# Nanobody variants against a DUF3757 domain-containing protein

The target was a DUF3757 domain-containing protein from Acidobacteriota.

Target sequence: MRTTGIHTRVASFVGAVALVIQISPARATDQDQDHNSRPVDISFTKWGVAAPPLPAPQPPFGLLEGFADGGPVGSYVGEVLWRQPSVNGHVIGLEAMYEVVDGDRSFTALIRGGQNAAGAAHFDGVILAGWRAGARVEVVYQRYFANATMPSCEGAPVNKNCFVGIIHVGRAPRD

Starting nanobody, numbered sequentially along the chain: QVQLQESGGGLVQAGGSLRLSCAASGNIDPNSPMGWYRQAPGKEREFVAAILTGGILVYADSVKGRFTISRDNAKNTVYLQMNSLKPEDTAVYYCASIFEGYWGQGTQVTVSS

Computed backbone of the complex, before any changes:
Amino acid sequence: MRTTGIHTRVASFVGAVALVIQISPARATDQDQDHNSRPVDISFTKWGVAAPPLPAPQPPFGLLEGFADGGPVGSYVGEVLWRQPSVNGHVIGLEAMYEVVDGDRSFTALIRGGQNAAGAAHFDGVILAGWRAGARVEVVYQRYFANATMPSCEGAPVNKNCFVGIIHVGRAPRD
Amino acid sequence: QVQLQESGGGLVQAGGSLRLSCAASGNIDPNSPMGWYRQAPGKEREFVAAILTGGILVYADSVKGRFTISRDNAKNTVYLQMNSLKPEDTAVYYCASIFEGYWGQGTQVTVSS
């Protein structure tokens, strides 16, 4: 799909002005476009936050917040569910839950992957719940370092290292 | 390569119980997350329950307190115990190996009023 606006102009008779009709295509049957949905890229920025006083020695082992696709702070939340001890600065076995709030496109993704010592990361997983439940997801991000007077990422708090990345959401699964 | 096969679906009266099984053929990491999803006709597939790494259990709000996911690694099988069934639980239920991306063929659950 598609779904655009077009004006239509009709050609006139001999010696006359050609009229081109341009019609904005109406949003015909908008809701059934999800069956042929394309992969979607969602940008995000995040930073670590102090873990809330949680009642258990269980996950999350790290909390992050930020924003997705230019939404407000809180439109992205990340929870580190598990990680292996790092090896030479690499995090190999990190598992996380990403929560993205975007109206009817809100979702929770379960992902696993790693982050190298330079802060570059790659994760694969699935939309666990919400929009496109069961779809494959891939996440890439880069860590940036802030200083006391400037954030390293636009929109991030000062004095916090931050991460900028993309969530690639695959097609919705079909029956 | 892994194949997942759901079983245990059927017709049940509201308030009844069913236990779904998901048998895996092949070698699945016993700590790897496994989940149940469902899809009713004309609706999007929705999350039901998952058992995550370390045995963390996650449930959709609509089934919490009524459904229980469990795992028997010796049998390479994941279960979904469904109690206090309601007509809105009617759907095809799918088992998934979450990170590996394998899906079963689904088993129909029909809850009559």

All structures and changes in binding were computed by a model that evaluated predicted interfaces; none was measured.

## 1. I56V

The first variant shortened the binder's I56, a CDR2 residue that lay against target P59. Predicted binding was essentially unchanged, and the starting design remained the current lead. V56 kept P59 and also reached target L19, while other contacts came and went, including new ones from binder residues 57 and 59 to target I21 and V20. The extra carbon of isoleucine apparently mattered little.

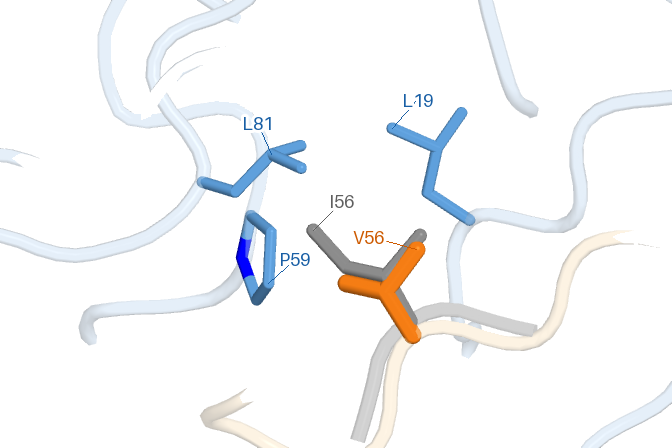
I56V near target L19, P59 and L81, with the old binder laid onto the new pose, the old side chain gray, the new one orange and target residues blue. Throughout, dashed lines are the polar contacts of just the one model drawn; the text follows the consensus of the predictions, so the two can differ.

## 2. T53P

In CDR2, the binder's T53 rested against target E95 and hydrogen-bonded to it. With T53P, predicted affinity fell. Proline only grazed E95 and has no hydroxyl to offer a carboxylate, so the lost hydrogen bond was a likely cause, perhaps alongside a stiffer loop.

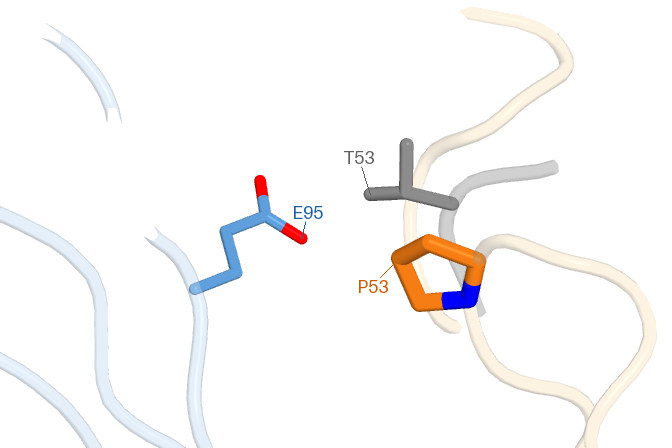
T53P beside target E95.

## 3. E100R

E100R reversed the charge of a CDR3 residue that had brushed target R112. The variant was inferior by the score. R100 made only marginal contact with target R136, although binder W103 gained a contact with target P173. A positive charge near these target arginines was probably less welcome than a negative one.

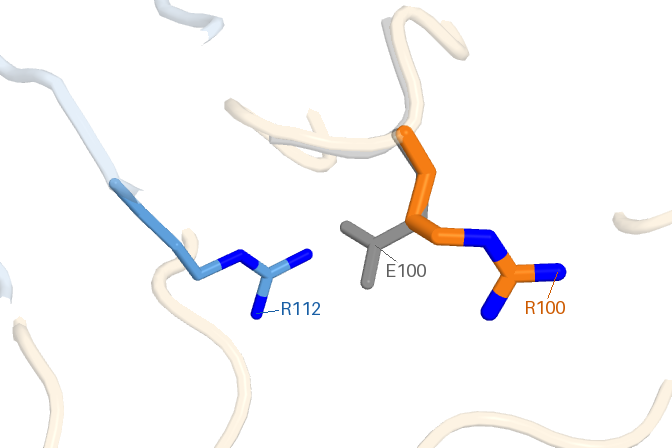
E100R with target R112.

## 4. I56R

I56R put a long, positively charged side chain where the binder's isoleucine had touched target P59. This variant was more likely to bind, by the model, and became the current lead. R56 formed a salt bridge with target E79, the nanobody settled into a different position, and its W103 met target P173. Arginine plausibly helped by reaching an acidic group with which isoleucine could not pair.

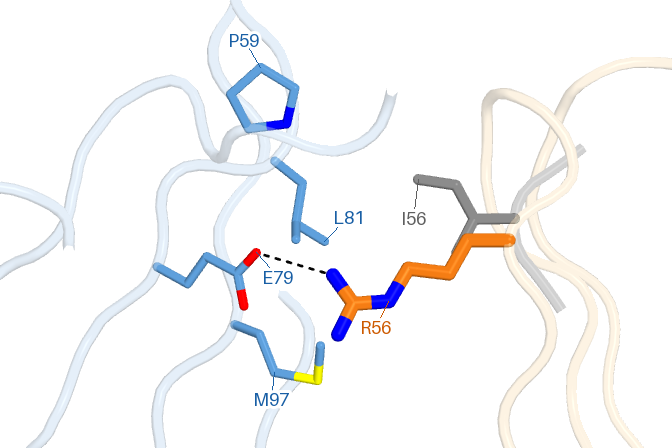
I56R among target P59, E79, L81 and M97.

## 5. D29N

D29N removed the charge from a CDR1 residue that had no consistent contact with the target. The replacement was predicted to impair binding. N29 also stayed clear of the target, and binder W103 lost its contact with target P173. The local contacts did not explain the decline.

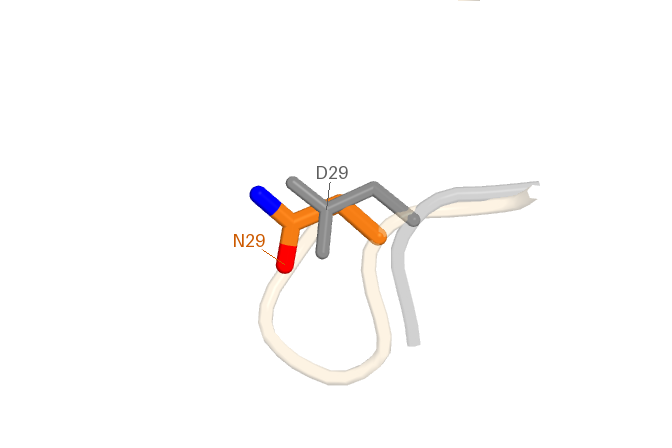
D29N, with no target residue close enough to be drawn.

## 6. P33S

The binder's P33, in CDR1, sat against target L110. When it was replaced with serine, predicted affinity fell sharply. S33 hydrogen-bonded to target E95, but the L110 contact disappeared and the binder moved. The new bond apparently could not make up for a proline ring that both offered a nonpolar surface and restrained the loop.

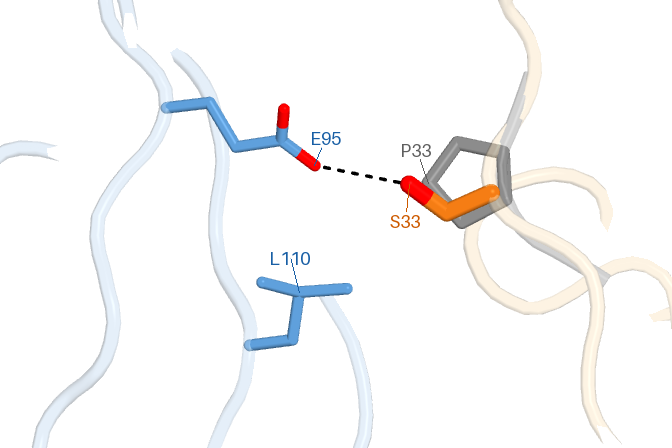
P33S with target E95 and L110.

## 7. F99D

F99D placed a small acid in CDR3, where the binder's phenylalanine had contacted target E95, L110, I111, R112 and G125. The variant was far less likely to bind, by the model. No reliable binding arrangement emerged, so new contacts could not be assigned. Removing a large hydrophobic group and bringing a negative charge near E95 were both plausible causes.

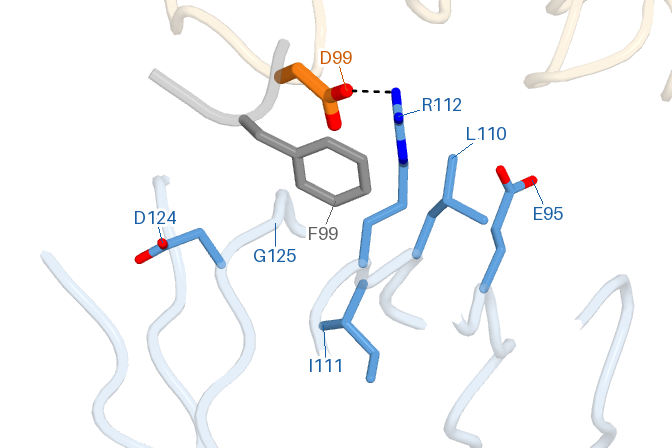
F99D with target E95, L110, I111, R112, D124 and G125.

## 8. S32N, T53S and F99L

This variant combined S32N, T53S and F99L. In the current lead, S32 had grazed target R112, T53 had touched and hydrogen-bonded to target E95, and F99 had spanned target E95, L110 to R112, and G125. Predicted binding was reduced.

N32 hydrogen-bonded to R112, and S53 kept the bond to E95 but not the packing. L99 retained L110 to R112 and made a backbone hydrogen bond to target R136, while losing E95 and G125. Binder I98 traded target L110 for L128, and binder Y37 lost target G134. Thinner packing may have outweighed the added bonds, but no single replacement could be blamed.

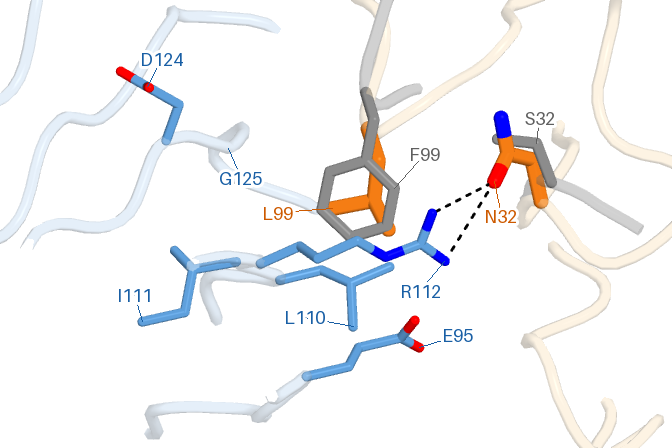
F99L and S32N with target E95, L110, I111, R112, D124 and G125.

## 9. S32T

S32T added a methyl group to the CDR1 serine that lightly touched target R112. Predicted affinity fell. T32 made no lasting contact with the target, and the binder was repositioned. The branched side chain may have disturbed the loop, though losing so faint a contact explained little.

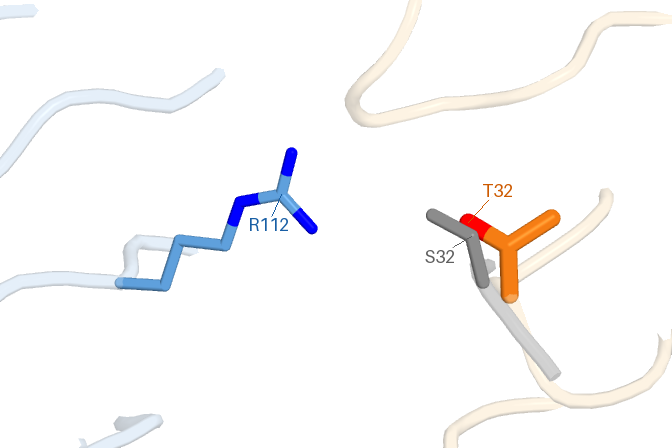
S32T near target R112.

## 10. R56L

R56L substituted leucine for the binder arginine that paired with target E79. The result was inferior by the score. L56 only skimmed target P59 and L81, and as the binder moved, its Y37 lost target G134 and its W103 lost target P173. This supported the inference that a charged residue served position 56 better than an aliphatic one.

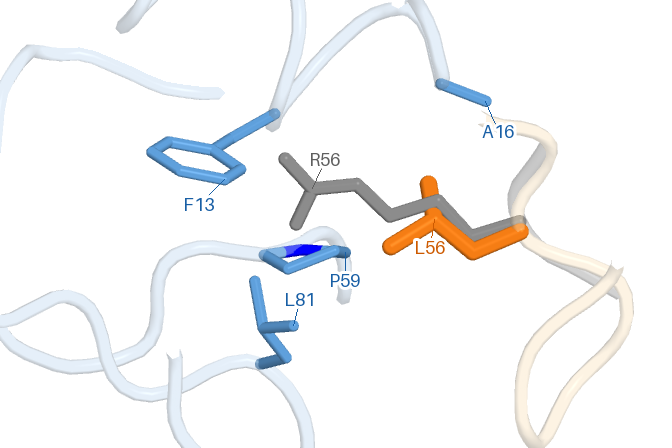
R56L with target F13, A16, P59 and L81, the old binder laid onto the new pose.

## 11. R56Y

R56Y offered an aromatic ring in place of the same arginine and its salt bridge to target E79. This replacement was predicted to impair binding severely. Y56 lay against target P59 and L81, and binder I98 gained target L128. However, the binder shifted, and its framework residue Y37 lost both a hydrogen bond to the backbone of target I127 and contacts with A133 and G134. The ring seemed to fit only at the expense of the framework's hold, which could explain why it fared worse than leucine.

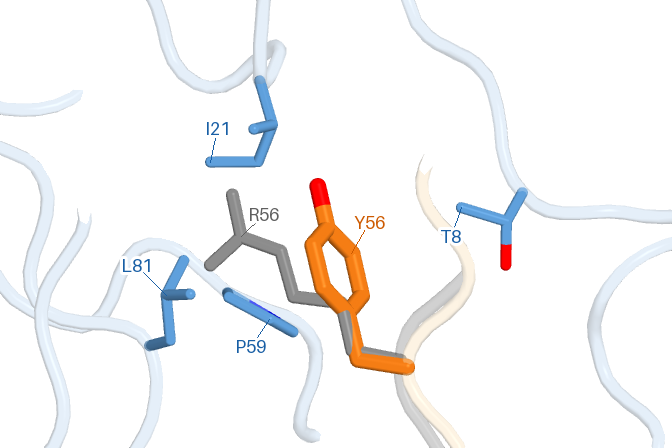
R56Y with target T8, I21, P59 and L81, the old binder laid onto the new pose.

## 12. P33Q

P33Q introduced a flexible, polar side chain where the binder's proline met target L110. Predicted binding was greatly reduced. Q33 kept the L110 contact and hydrogen-bonded to target E95, yet the binder moved and its W103 left target P173. Because serine and glutamine both fared badly, touching L110 was evidently not enough; proline's shape or backbone restraint was probably what counted.

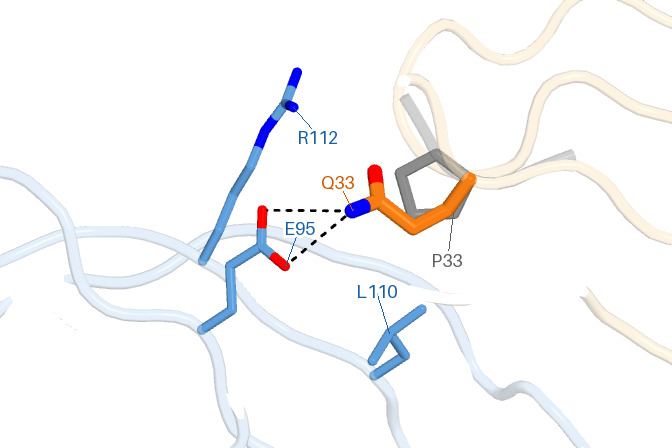
P33Q with target E95, L110 and R112.

## 13. I98L

In CDR3, I98L moved the branch point of a side chain that rested on target L110 and V126. Predicted affinity rose, and the variant became the current lead, carrying I56R with it. L98 kept both hydrophobic contacts and made a backbone hydrogen bond to target R136, a bond seen in the starting design but missing from the preceding lead. Leucine, which branches farther from the backbone, may have let the loop settle better against R136.

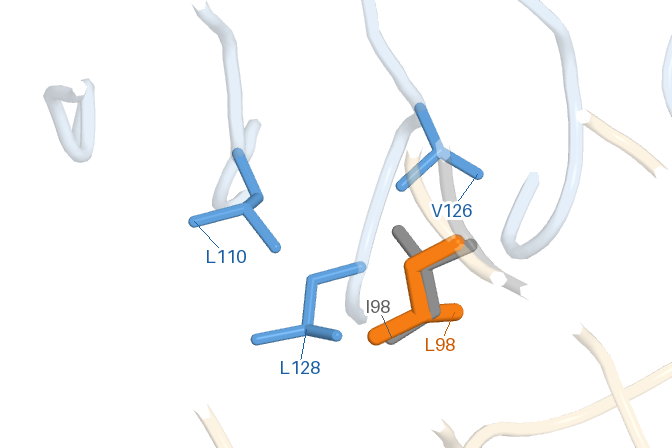
I98L with target L110, V126 and L128.

## 14. N31Y

N31Y enlarged a CDR1 residue that had no regular partner on the target. The variant was about as likely to bind, by the model, and was not carried forward. Y31 found no partner either, which probably explained the indifference. A new hydrogen bond elsewhere, between binder E44 and target H35, brought no evident benefit.

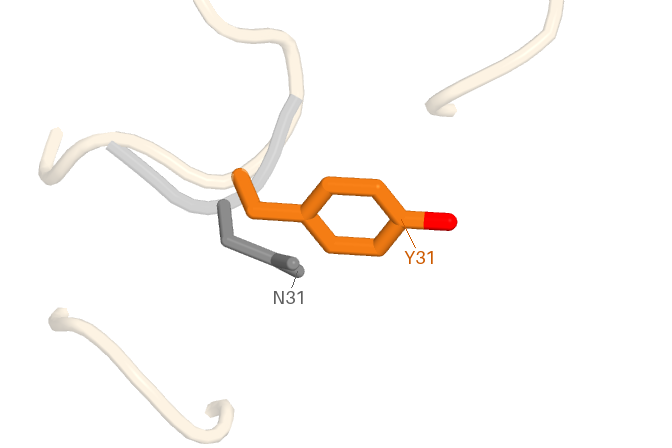
N31Y, with the old binder laid onto the new pose and no target residue close enough to be drawn.

## 15. D29N

D29N was tried again, now alongside L98, with the binder's aspartate still making no persistent target contact. This time predicted binding was about the same, and the current lead stood. N29 remained unengaged, while the salt bridge between binder R56 and target E79 dropped out. Its loss without a clear penalty suggested that the bridge alone might not account for the value of R56.

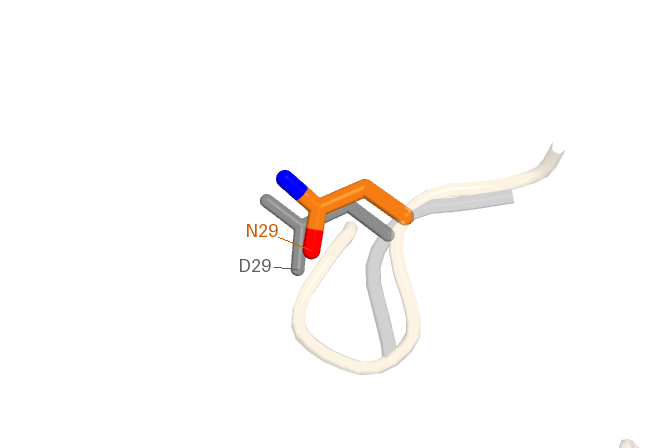
D29N in the L98 background, with no target residue near enough to be drawn.

## 16. D29N, G54L and F99L

This variant joined D29N in CDR1, G54L in CDR2 and F99L in CDR3. Neither D29 nor G54 had engaged the target consistently, whereas F99 had contacted target E95, L110, I111 and R112 and made a backbone hydrogen bond to target R136. The combination was predicted to improve binding and became the current lead.

N29 stayed out of contact, L99 preserved the contacts of the phenylalanine, and L54 now lay against target W82. Covering tryptophan with a hydrophobic side chain was a plausible source of the gain, especially as D29N alone had been neutral in this background. Neither G54L nor F99L was tested alone, however, so the credit belonged to the combination.

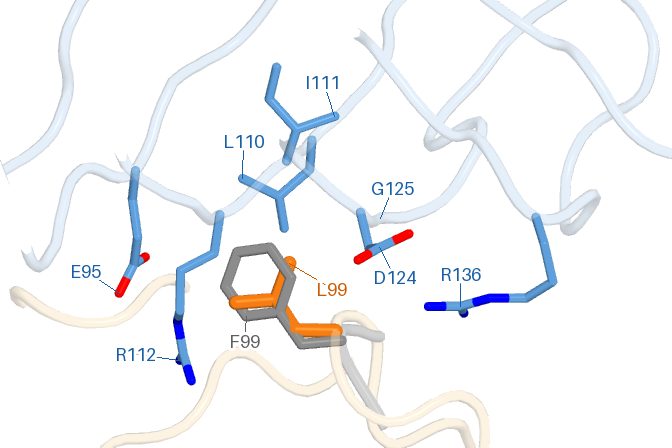
F99L with target E95, L110, I111, R112, D124, G125 and R136.

## The final design and the target's preferences

The best design overall was variant 16, which carried D29N, G54L, I56R, I98L and F99L. It was far superior to the starting nanobody by the score, and its interface was predicted with confidence.

Final sequence: QVQLQESGGGLVQAGGSLRLSCAASGNINPNSPMGWYRQAPGKEREFVAAILTLGRLVYADSVKGRFTISRDNAKNTVYLQMNSLKPEDTAVYYCASLLEGYWGQGTQVTVSS

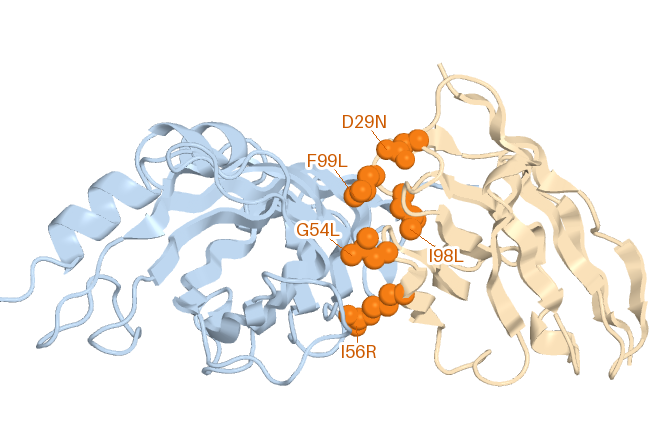
The whole final complex, with the target pale blue, the binder pale orange and side chains that differ from the start as orange spheres.

The predictions favored hydrophobic cover for the target's strand residues around L110, V126 and L128. Binder positions 98 and 99 supplied much of it, with leucine preferred over isoleucine at 98 and either leucine or phenylalanine workable at 99, while their backbones hydrogen-bonded to target R136. Proline was favored at 33, beside target L110. In CDR2, the preferred arrangement offered a hydroxyl at 53 to target E95 and an arginine at 56 to target E79; leucine at 54, against target W82, was supported only as part of a combination.

The framework also carried the modelled interface, although it was never varied. Binder Y37 hydrogen-bonded to the backbone of target I127 and L128 and touched A133 and G134, F47 covered target L128 and A129, and R45 and W103 met target P173.

The predictions weighed most heavily against aspartate at binder position 99, serine or glutamine at 33, and tyrosine at 56. They also disfavored leucine at 56, proline at 53, threonine at 32 and arginine at 100, while the single replacements at 29 and 31 offered no gain. Overall, they favored nonpolar packing and a well-placed charge over extra hydrogen bonds that came with a displaced binder.